The target is the molybdopterin synthase sulfur carrier subunit from Chloroflexota.

Target sequence: MEAMSLNVRFFALYRERAGVSDESYTVPGDITVSSLVDIIRVRHPNLAPPEVSIVVAVNGDYASAEMKLLNGDDIALIPPVSGGLN

Starting antibody Fv, with each chain numbered sequentially: VH: EVQLVESGGGLVQPGRSLRLSCTASGFTFSDYAMSWVRQAPGKGLEWVAEIEIEELDAHTEYAESVKGRFTISRDDSKSIVYLQMNSLRTEDTALYYCTRNRLGDPSKPPQFHGAMEVWGKGTTVTVSS VL: DIQMTQSPSSVSASVGDRVTITCRASQSGFSVFNWYQQKPGKAPKLLIYAHDKLQSGVPSRFSGSGSGTDFTLTISSLQPEDFASYFCQQDYFGIYTFGGGTKVEME

Computed backbone of the complex, before any changes:
Amino acid sequence: MEAMSLNVRFFALYRERAGVSDESYTVPGDITVSSLVDIIRVRHPNLAPPEVSIVVAVNGDYASAEMKLLNGDDIALIPPVSGGLN
Amino acid sequence: EVQLVESGGGLVQPGRSLRLSCTASGFTFSDYAMSWVRQAPGKGLEWVAEIEIEELDAHTEYAESVKGRFTISRDDSKSIVYLQMNSLRTEDTALYYCTRNRLGDPSKPPQFHGAMEVWGKGTTVTVSS
Amino acid sequence: DIQMTQSPSSVSASVGDRVTITCRASQSGFSVFNWYQQKPGKAPKLLIYAHDKLQSGVPSRFSGSGSGTDFTLTISSLQPEDFASYFCQQDYFGIYTFGGGTKVEME
Repeated sequence: MEAMSLNVRFFALYRERAGVSDESYTVPGDITVSSLVDIIRVRHPNLAPPEVSIVVAVNGDYASAEMKLLNGDDIALIPPVSGGLN
Repeated sequence: EVQLVESGGGLVQPGRSLRLSCTASGFTFSDYAMSWVRQAPGKGLEWVAEIEIEELDAHTEYAESVKGRFTISRDDSKSIVYLQMNSLRTEDTALYYCTRNRLGDPSKPPQFHGAMEVWGKGTTVTVSS
Repeated sequence: DIQMTQSPSSVSASVGDRVTITCRASQSGFSVFNWYQQKPGKAPKLLIYAHDKLQSGVPSRFSGSGSGTDFTLTISSLQPEDFASYFCQQDYFGIYTFGGGTKVEME
């Protein structure tokens, strides 16, 4: 399985908690959104409480947990806003 | 009745400091993100700063024009949002509005809110030598 | 830098006219667009939020539309109380930029 490099962008609260605005991840070429989120949470354990779902957008659209990621995808973690927490 | 009442404006010299206050009433203040928006005489609107709720770490954002000089804060026990303005410049002269953001919809994916749903009448800041 | 161009800067119109105001962003993406009305000596009032959603209490003659970088506020039949200034606003993850404004004046 060929590895790929994904750039992940953090905004607002997630940028504050992560301490960076974007970050590169070397991952398996068949990685899913949910698996990438697991890797991100390991690197940033204070990003969000375990009970909070991290919402991901890929190429400008909200993505499902099962979506497979491709090299060059535009990946953003969508921060929570007041009144919008699950 | 939802109200936002700004105070603390006045005439100050460049380089000095001023603190604005916005007293909120008629709603559960701790549930809402708050912003400051300013309007120079005869000019358009300029967003200045926003502060989120305590559950979101009271996260703050600032316009580039004020970053490093202005500090937004909130005191939920008093239902007040503040704007501390340091190193004031003549271009900071404006009517300063306090605003309350719309709430997001918890039944949907996170959405940007930012719409300034409620506005105060503003407090005037004049920076002049 | 995110820049906003709002056009026209002014419109002379009569009661009953259809008025269209356009806002263009320099970049597309995860931005949300809102529209405000401001009458002389008054605070702004929210009209449209999240591109096309009508704020409670706002007449249905106001509508918002658009996608990508181009967004439009339409007043389908101008009323006497609609002579005012209008501002678009971009919201990008809590960073806000207002357009330069459009003054709608009686012809």

All structures and outcomes described here are computed predictions, and none has been measured.

What heavy L103→T in CDR-H3 does, basically, is reduce predicted binding. The leucine rests against target G83, and the threonine touches both S82 and G83, so the contacts alone do not explain the loss. A larger, nonpolar side chain may simply suit this loop better. The starting design remains the running best.

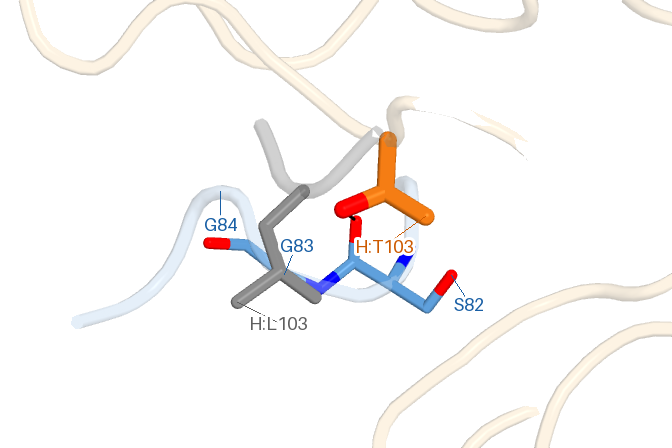
Heavy L103→T, with the old side chain in gray, the new one in orange, and target S82, G83 and G84 in blue. Throughout, dashed lines are the polar contacts of just the one model drawn; a bond that most other predictions lack is treated as absent in the text.

Per the model, heavy F112→V in CDR-H3 probably leaves recognition of the target intact. The phenylalanine has no steady partner on the target, and the valine only grazes V81. With little lost or gained, the mutation is set aside.

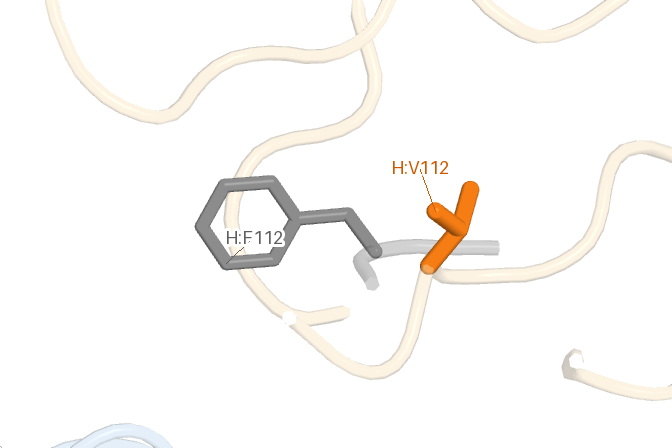
Heavy F112→V, with no target residue near enough to be drawn.

The heavy P110→V variant, also in CDR-H3, is predicted to engage the target about as strongly as the running best does. The proline's backbone hydrogen-bonds to target Y62, whereas the valine leans against that tyrosine. One modest contact seems to replace another, and the proline stays.

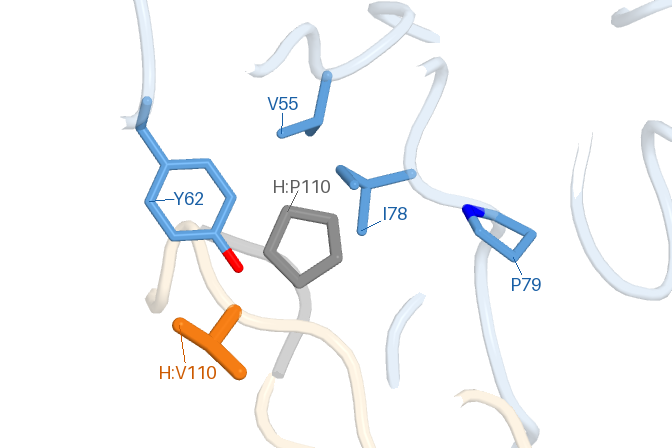
Heavy P110→V beside target V55, Y62, I78 and P79.

Once heavy P110→G and H113→F in CDR-H3 are combined with light F93→L in CDR-L3, the modelled antibody binds far more loosely. Heavy G110 keeps the backbone bond to target Y62, and heavy F113 reaches I78 and P79 as well as the histidine's partner, V81. Light L93 holds target F11 and I78 but gives up P79. Elsewhere, heavy E52 loses its bond to the target S82 backbone, and heavy P109 leaves Y62. The new packing may disturb its neighbours, but no single mutation can be blamed, and none is kept.

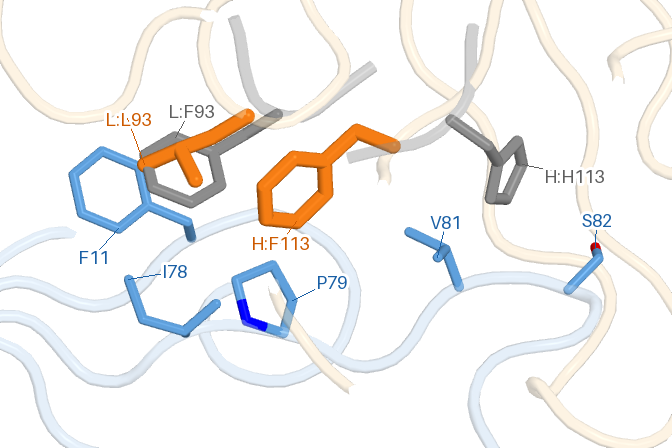
Light F93→L and heavy H113→F among target F11, I78, P79, V81 and S82.

In the heavy E52→N variant, in CDR-H2, predicted recognition of the target is poorer. The glutamate hydrogen-bonds to both the backbone and the side chain of target S82, while the asparagine hardly reaches that residue. A shorter, neutral amide is probably a poor substitute for a carboxylate here, so E52 stays.

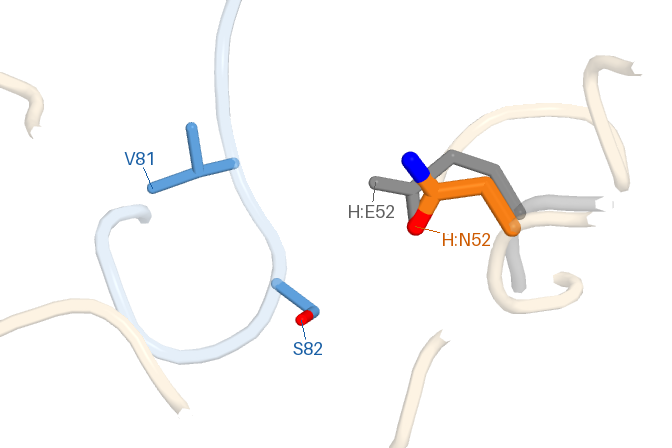
Heavy E52→N next to target V81 and S82.

For the modelled complex, combining heavy L56→G in CDR-H2, heavy Q111→Y in CDR-H3 and light Y92→W in CDR-L3 is a strongly affinity-reducing change. Beforehand, heavy L56 nestles among target L13, P80, V81 and L85, heavy Q111 brushes Y62 and V81, and light Y92 lies against F11. The variant cannot be placed reliably on the target, so its contacts are unknown. Removing the leucine from its hydrophobic patch is a plausible cause, though either larger ring could contribute. The running best is unchanged.

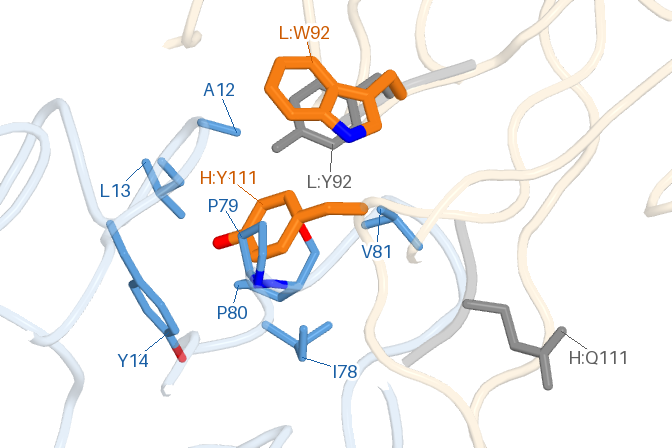
Heavy Q111→Y and light Y92→W, laid onto the earlier design's pose, with target A12 to Y14 and I78 to V81.

What light F93→D in CDR-L3 does is boost predicted binding. The phenylalanine sits against target F11, I78 and P79. The aspartate keeps only F11 of these, but adds a hydrogen bond to the A12 backbone and a salt bridge with R15. These polar partners appear to be worth more than the lost hydrophobic contact. Around target S82, heavy A33 gains a bond through its backbone and heavy L103 gains contact, while heavy E52 loses its bond to the serine side chain. This variant becomes the running best.

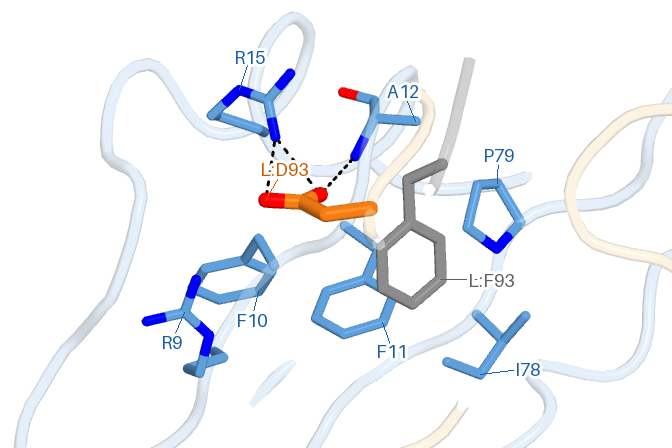
Light F93→D with target F11, A12, R15, I78 and P79.

Per the model, heavy G104→Q in CDR-H3 probably leaves recognition as it is. The backbone-to-backbone hydrogen bond with target S82 survives, and the new side chain lies along V81 and G84. There seems to be room for glutamine, but the added contact brings no clear benefit, and the running best keeps its glycine.

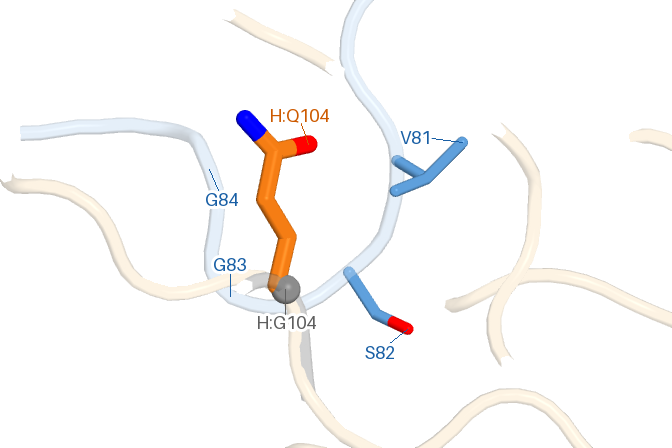
Heavy G104→Q alongside target V81, S82, G83 and G84.

The variant with heavy L103→Q in CDR-H3, light F30→K in CDR-L1 and light D93→F in CDR-L3 is expected to engage the target far less strongly than the running best does. Light F30 covers target F11, A57, G60, Y62 and I78. The lysine retains only G60, and its new salt bridge with D74 comes with a position near the positive R9. Reverting light 93 removes the bonds to target A12 and R15, and heavy Q103 keeps G83 but loses S82. Heavy P110 gains contact with target P80 and heavy Q111 bonds to Y62, apparently too little to compensate. All three mutations are dropped.

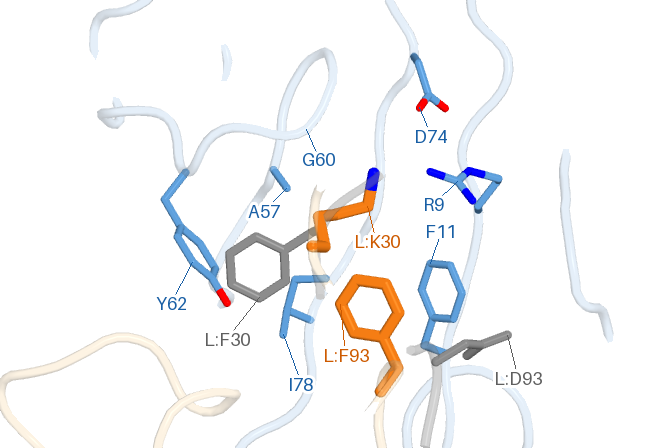
Light F30→K and D93→F with target R9, F11, A57, G60, Y62, D74 and I78.

Once heavy F112→V is made in the design carrying light D93, the antibody is predicted to bind more tightly. The phenylalanine skims target V81, and the valine only skims Y62 and V81. The gains lie elsewhere in CDR-H3, where heavy P106 meets target N86 and heavy P110 meets P80 and G84, suggesting that the smaller residue lets the loop settle differently. The same mutation is neutral in the starting design, so its value depends on the surrounding sequence. V112 joins the running best.

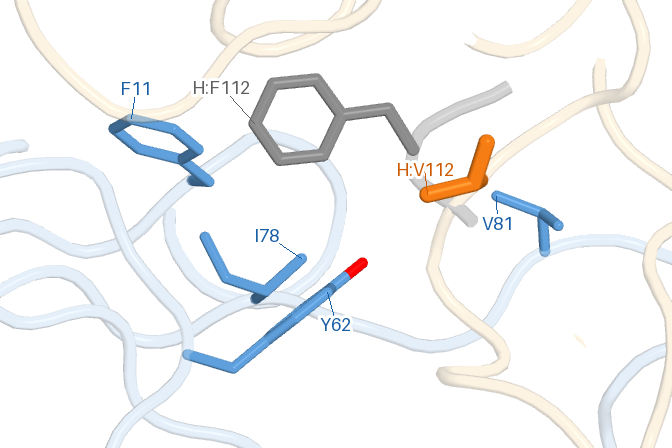
Heavy F112→V with target F11, Y62, I78 and V81.

In the variant with heavy L103→D, P109→F and G114→S, all in CDR-H3, computed recognition is far poorer. Heavy D103 keeps target G83 but loses S82, F109 touches Y62 as the proline does, and position 114 has no steady contact either way. Heavy E52 regains a bond to target S82, but heavy L56, P106 and P110 part from L85, N86 and P80, respectively. Losing the leucine may be part of the cost, as the threonine variant suggests, although the effects cannot be separated. The running best stands.

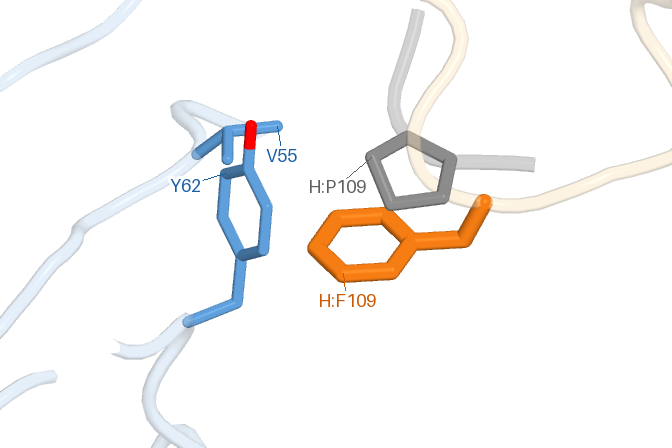
Heavy P109→F near target V55 and Y62.

For the modelled complex, the CDR-H3 combination of heavy G104→Q, Q111→E and G114→S is an affinity-enhancing change. Heavy Q104 keeps the backbone bond with target S82, contacts V81 and G84, and hydrogen-bonds to the V81 backbone. Heavy E111 still touches target Y62 but gives up the glutamine's hydrogen bond to it and its contacts with V55 and I78. Heavy S114 just reaches V81.

Nearby, heavy V112 gains a bond from its backbone to target Y62 and contact with I78, and heavy E52 meets V81, while heavy P106, P109 and P110 release G84, Y62 and P80. The loop seems to shift its grip from the prolines to positions 104 and 112. Since G104→Q alone is neutral in an earlier background, the credit goes to the set, and all three enter the running best.

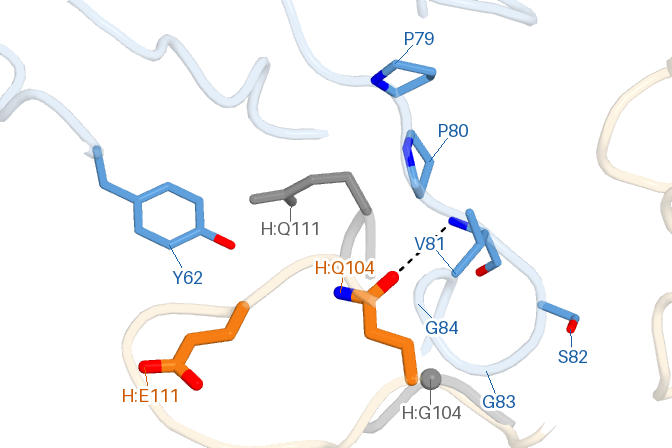
Heavy G104→Q and Q111→E with target Y62 and P79 to G84.

What heavy E111→W in CDR-H3 does is sharply reduce predicted binding. The glutamate rests against target Y62. The tryptophan instead contacts V55 and bonds to Y62 through its backbone, while heavy P110 moves against that tyrosine. These contacts do not account for so large a loss, though the bulky ring may strain the loop's arrangement. E111 is retained.

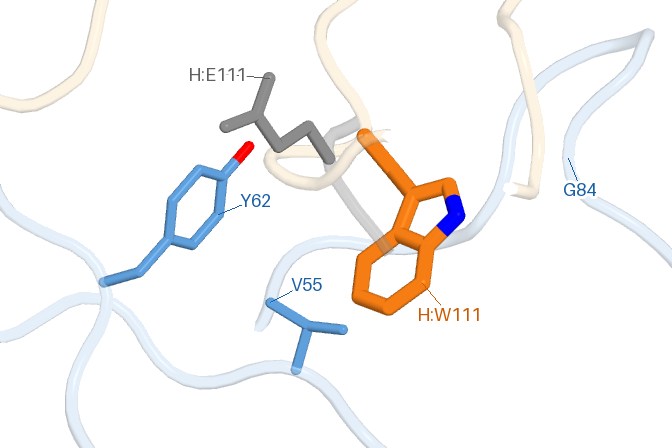
Heavy E111→W with target V55, Y62 and G84.

Per the model, heavy D57→R in CDR-H2, together with light G29→R in CDR-L1 and light Y92→H in CDR-L3, probably impairs recognition severely. In the running best, heavy D57 touches target L13 and forms a salt bridge with R17, light G29 lies at the edge of G60 and D74, and light Y92 contacts F11. No dependable binding arrangement emerges for the variant. Repulsion between heavy R57 and target R17 is a likely contributor, but it is not tested alone. None of the mutations is carried forward.

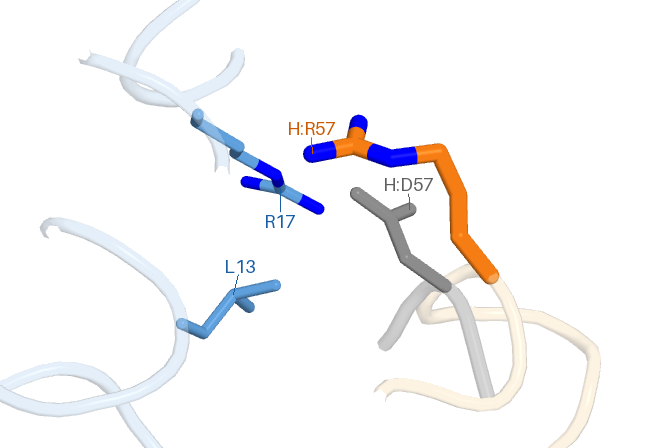
Heavy D57→R, laid onto the earlier design's pose, with target L13 and R17.

The variant with heavy V112→H in CDR-H3 and light Y92→E and D93→W in CDR-L3 is predicted to engage the target far less strongly than the running best does. Heavy H112 only brushes target Y62 and V81, losing the valine's backbone bond and close packing. Light E92 still meets target F11. Light W93 covers F11, I78 and P79 but forfeits the bonds to A12 and R15. Heavy E52 trades its V81 contact for a bond to S82 and the heavy P110 backbone bonds to Y62, while heavy Q104 loses its bond to V81 and light F30 leaves F11. Undoing two earlier gains together plausibly explains the drop, and the variant is discarded.

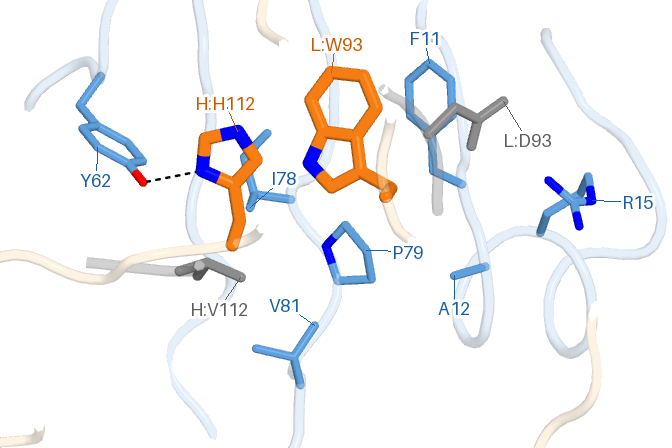
Light D93→W and heavy V112→H with target F11, A12, R15, Y62, I78, P79 and V81.

The best design overall carries light F93→D and heavy G104→Q, Q111→E, F112→V and G114→S. It is predicted to bind far better than the starting design, and its interface is modelled with confidence.

Final sequence: VH: EVQLVESGGGLVQPGRSLRLSCTASGFTFSDYAMSWVRQAPGKGLEWVAEIEIEELDAHTEYAESVKGRFTISRDDSKSIVYLQMNSLRTEDTALYYCTRNRLQDPSKPPEVHSAMEVWGKGTTVTVSS VL: DIQMTQSPSSVSASVGDRVTITCRASQSGFSVFNWYQQKPGKAPKLLIYAHDKLQSGVPSRFSGSGSGTDFTLTISSLQPEDFASYFCQQDYDGIYTFGGGTKVEME

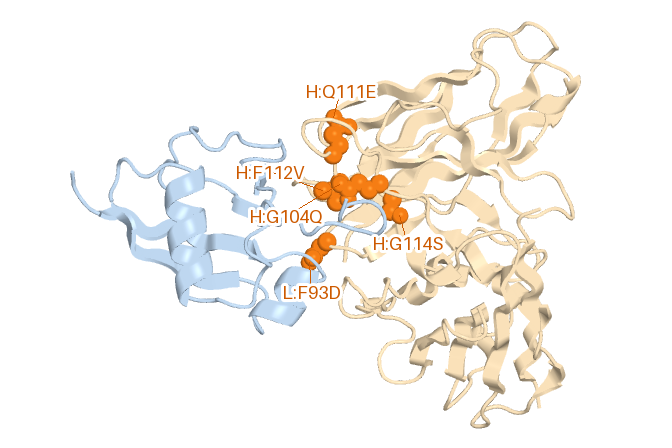
The whole final complex, with the target in pale blue, the antibody in pale orange and the side chains that differ from the start as orange spheres.

The predictions favor a binder that meets the target's helical arginines with acids: light D93 and heavy framework E61 at R15, and heavy D57 at R17, with heavy H59 bonding to E16 between them. Light 93 is the clearest case, since aspartate outperforms phenylalanine as a single change. At the target's V81 to G84 loop, they favor hydrogen bonds from a long acidic side chain at heavy 52, from the heavy A33 backbone and from heavy Q104, flanked by nonpolar heavy I53, L56 and L103. Aromatic light F30 and Y92 cover target F11, while a compact heavy V112 and its neighbour E111 sit against Y62.

The single mutations argue against asparagine at heavy 52, threonine at heavy 103 and tryptophan at heavy 111. Less directly, the combined variants argue against stripping the hydrophobic side chains from heavy 56 or light 30, and against placing a positive charge opposite target R17. Within CDR-H3, the predictions favor residues that fit together, so a mutation that is neutral in one background is worth trying again after the interface changes.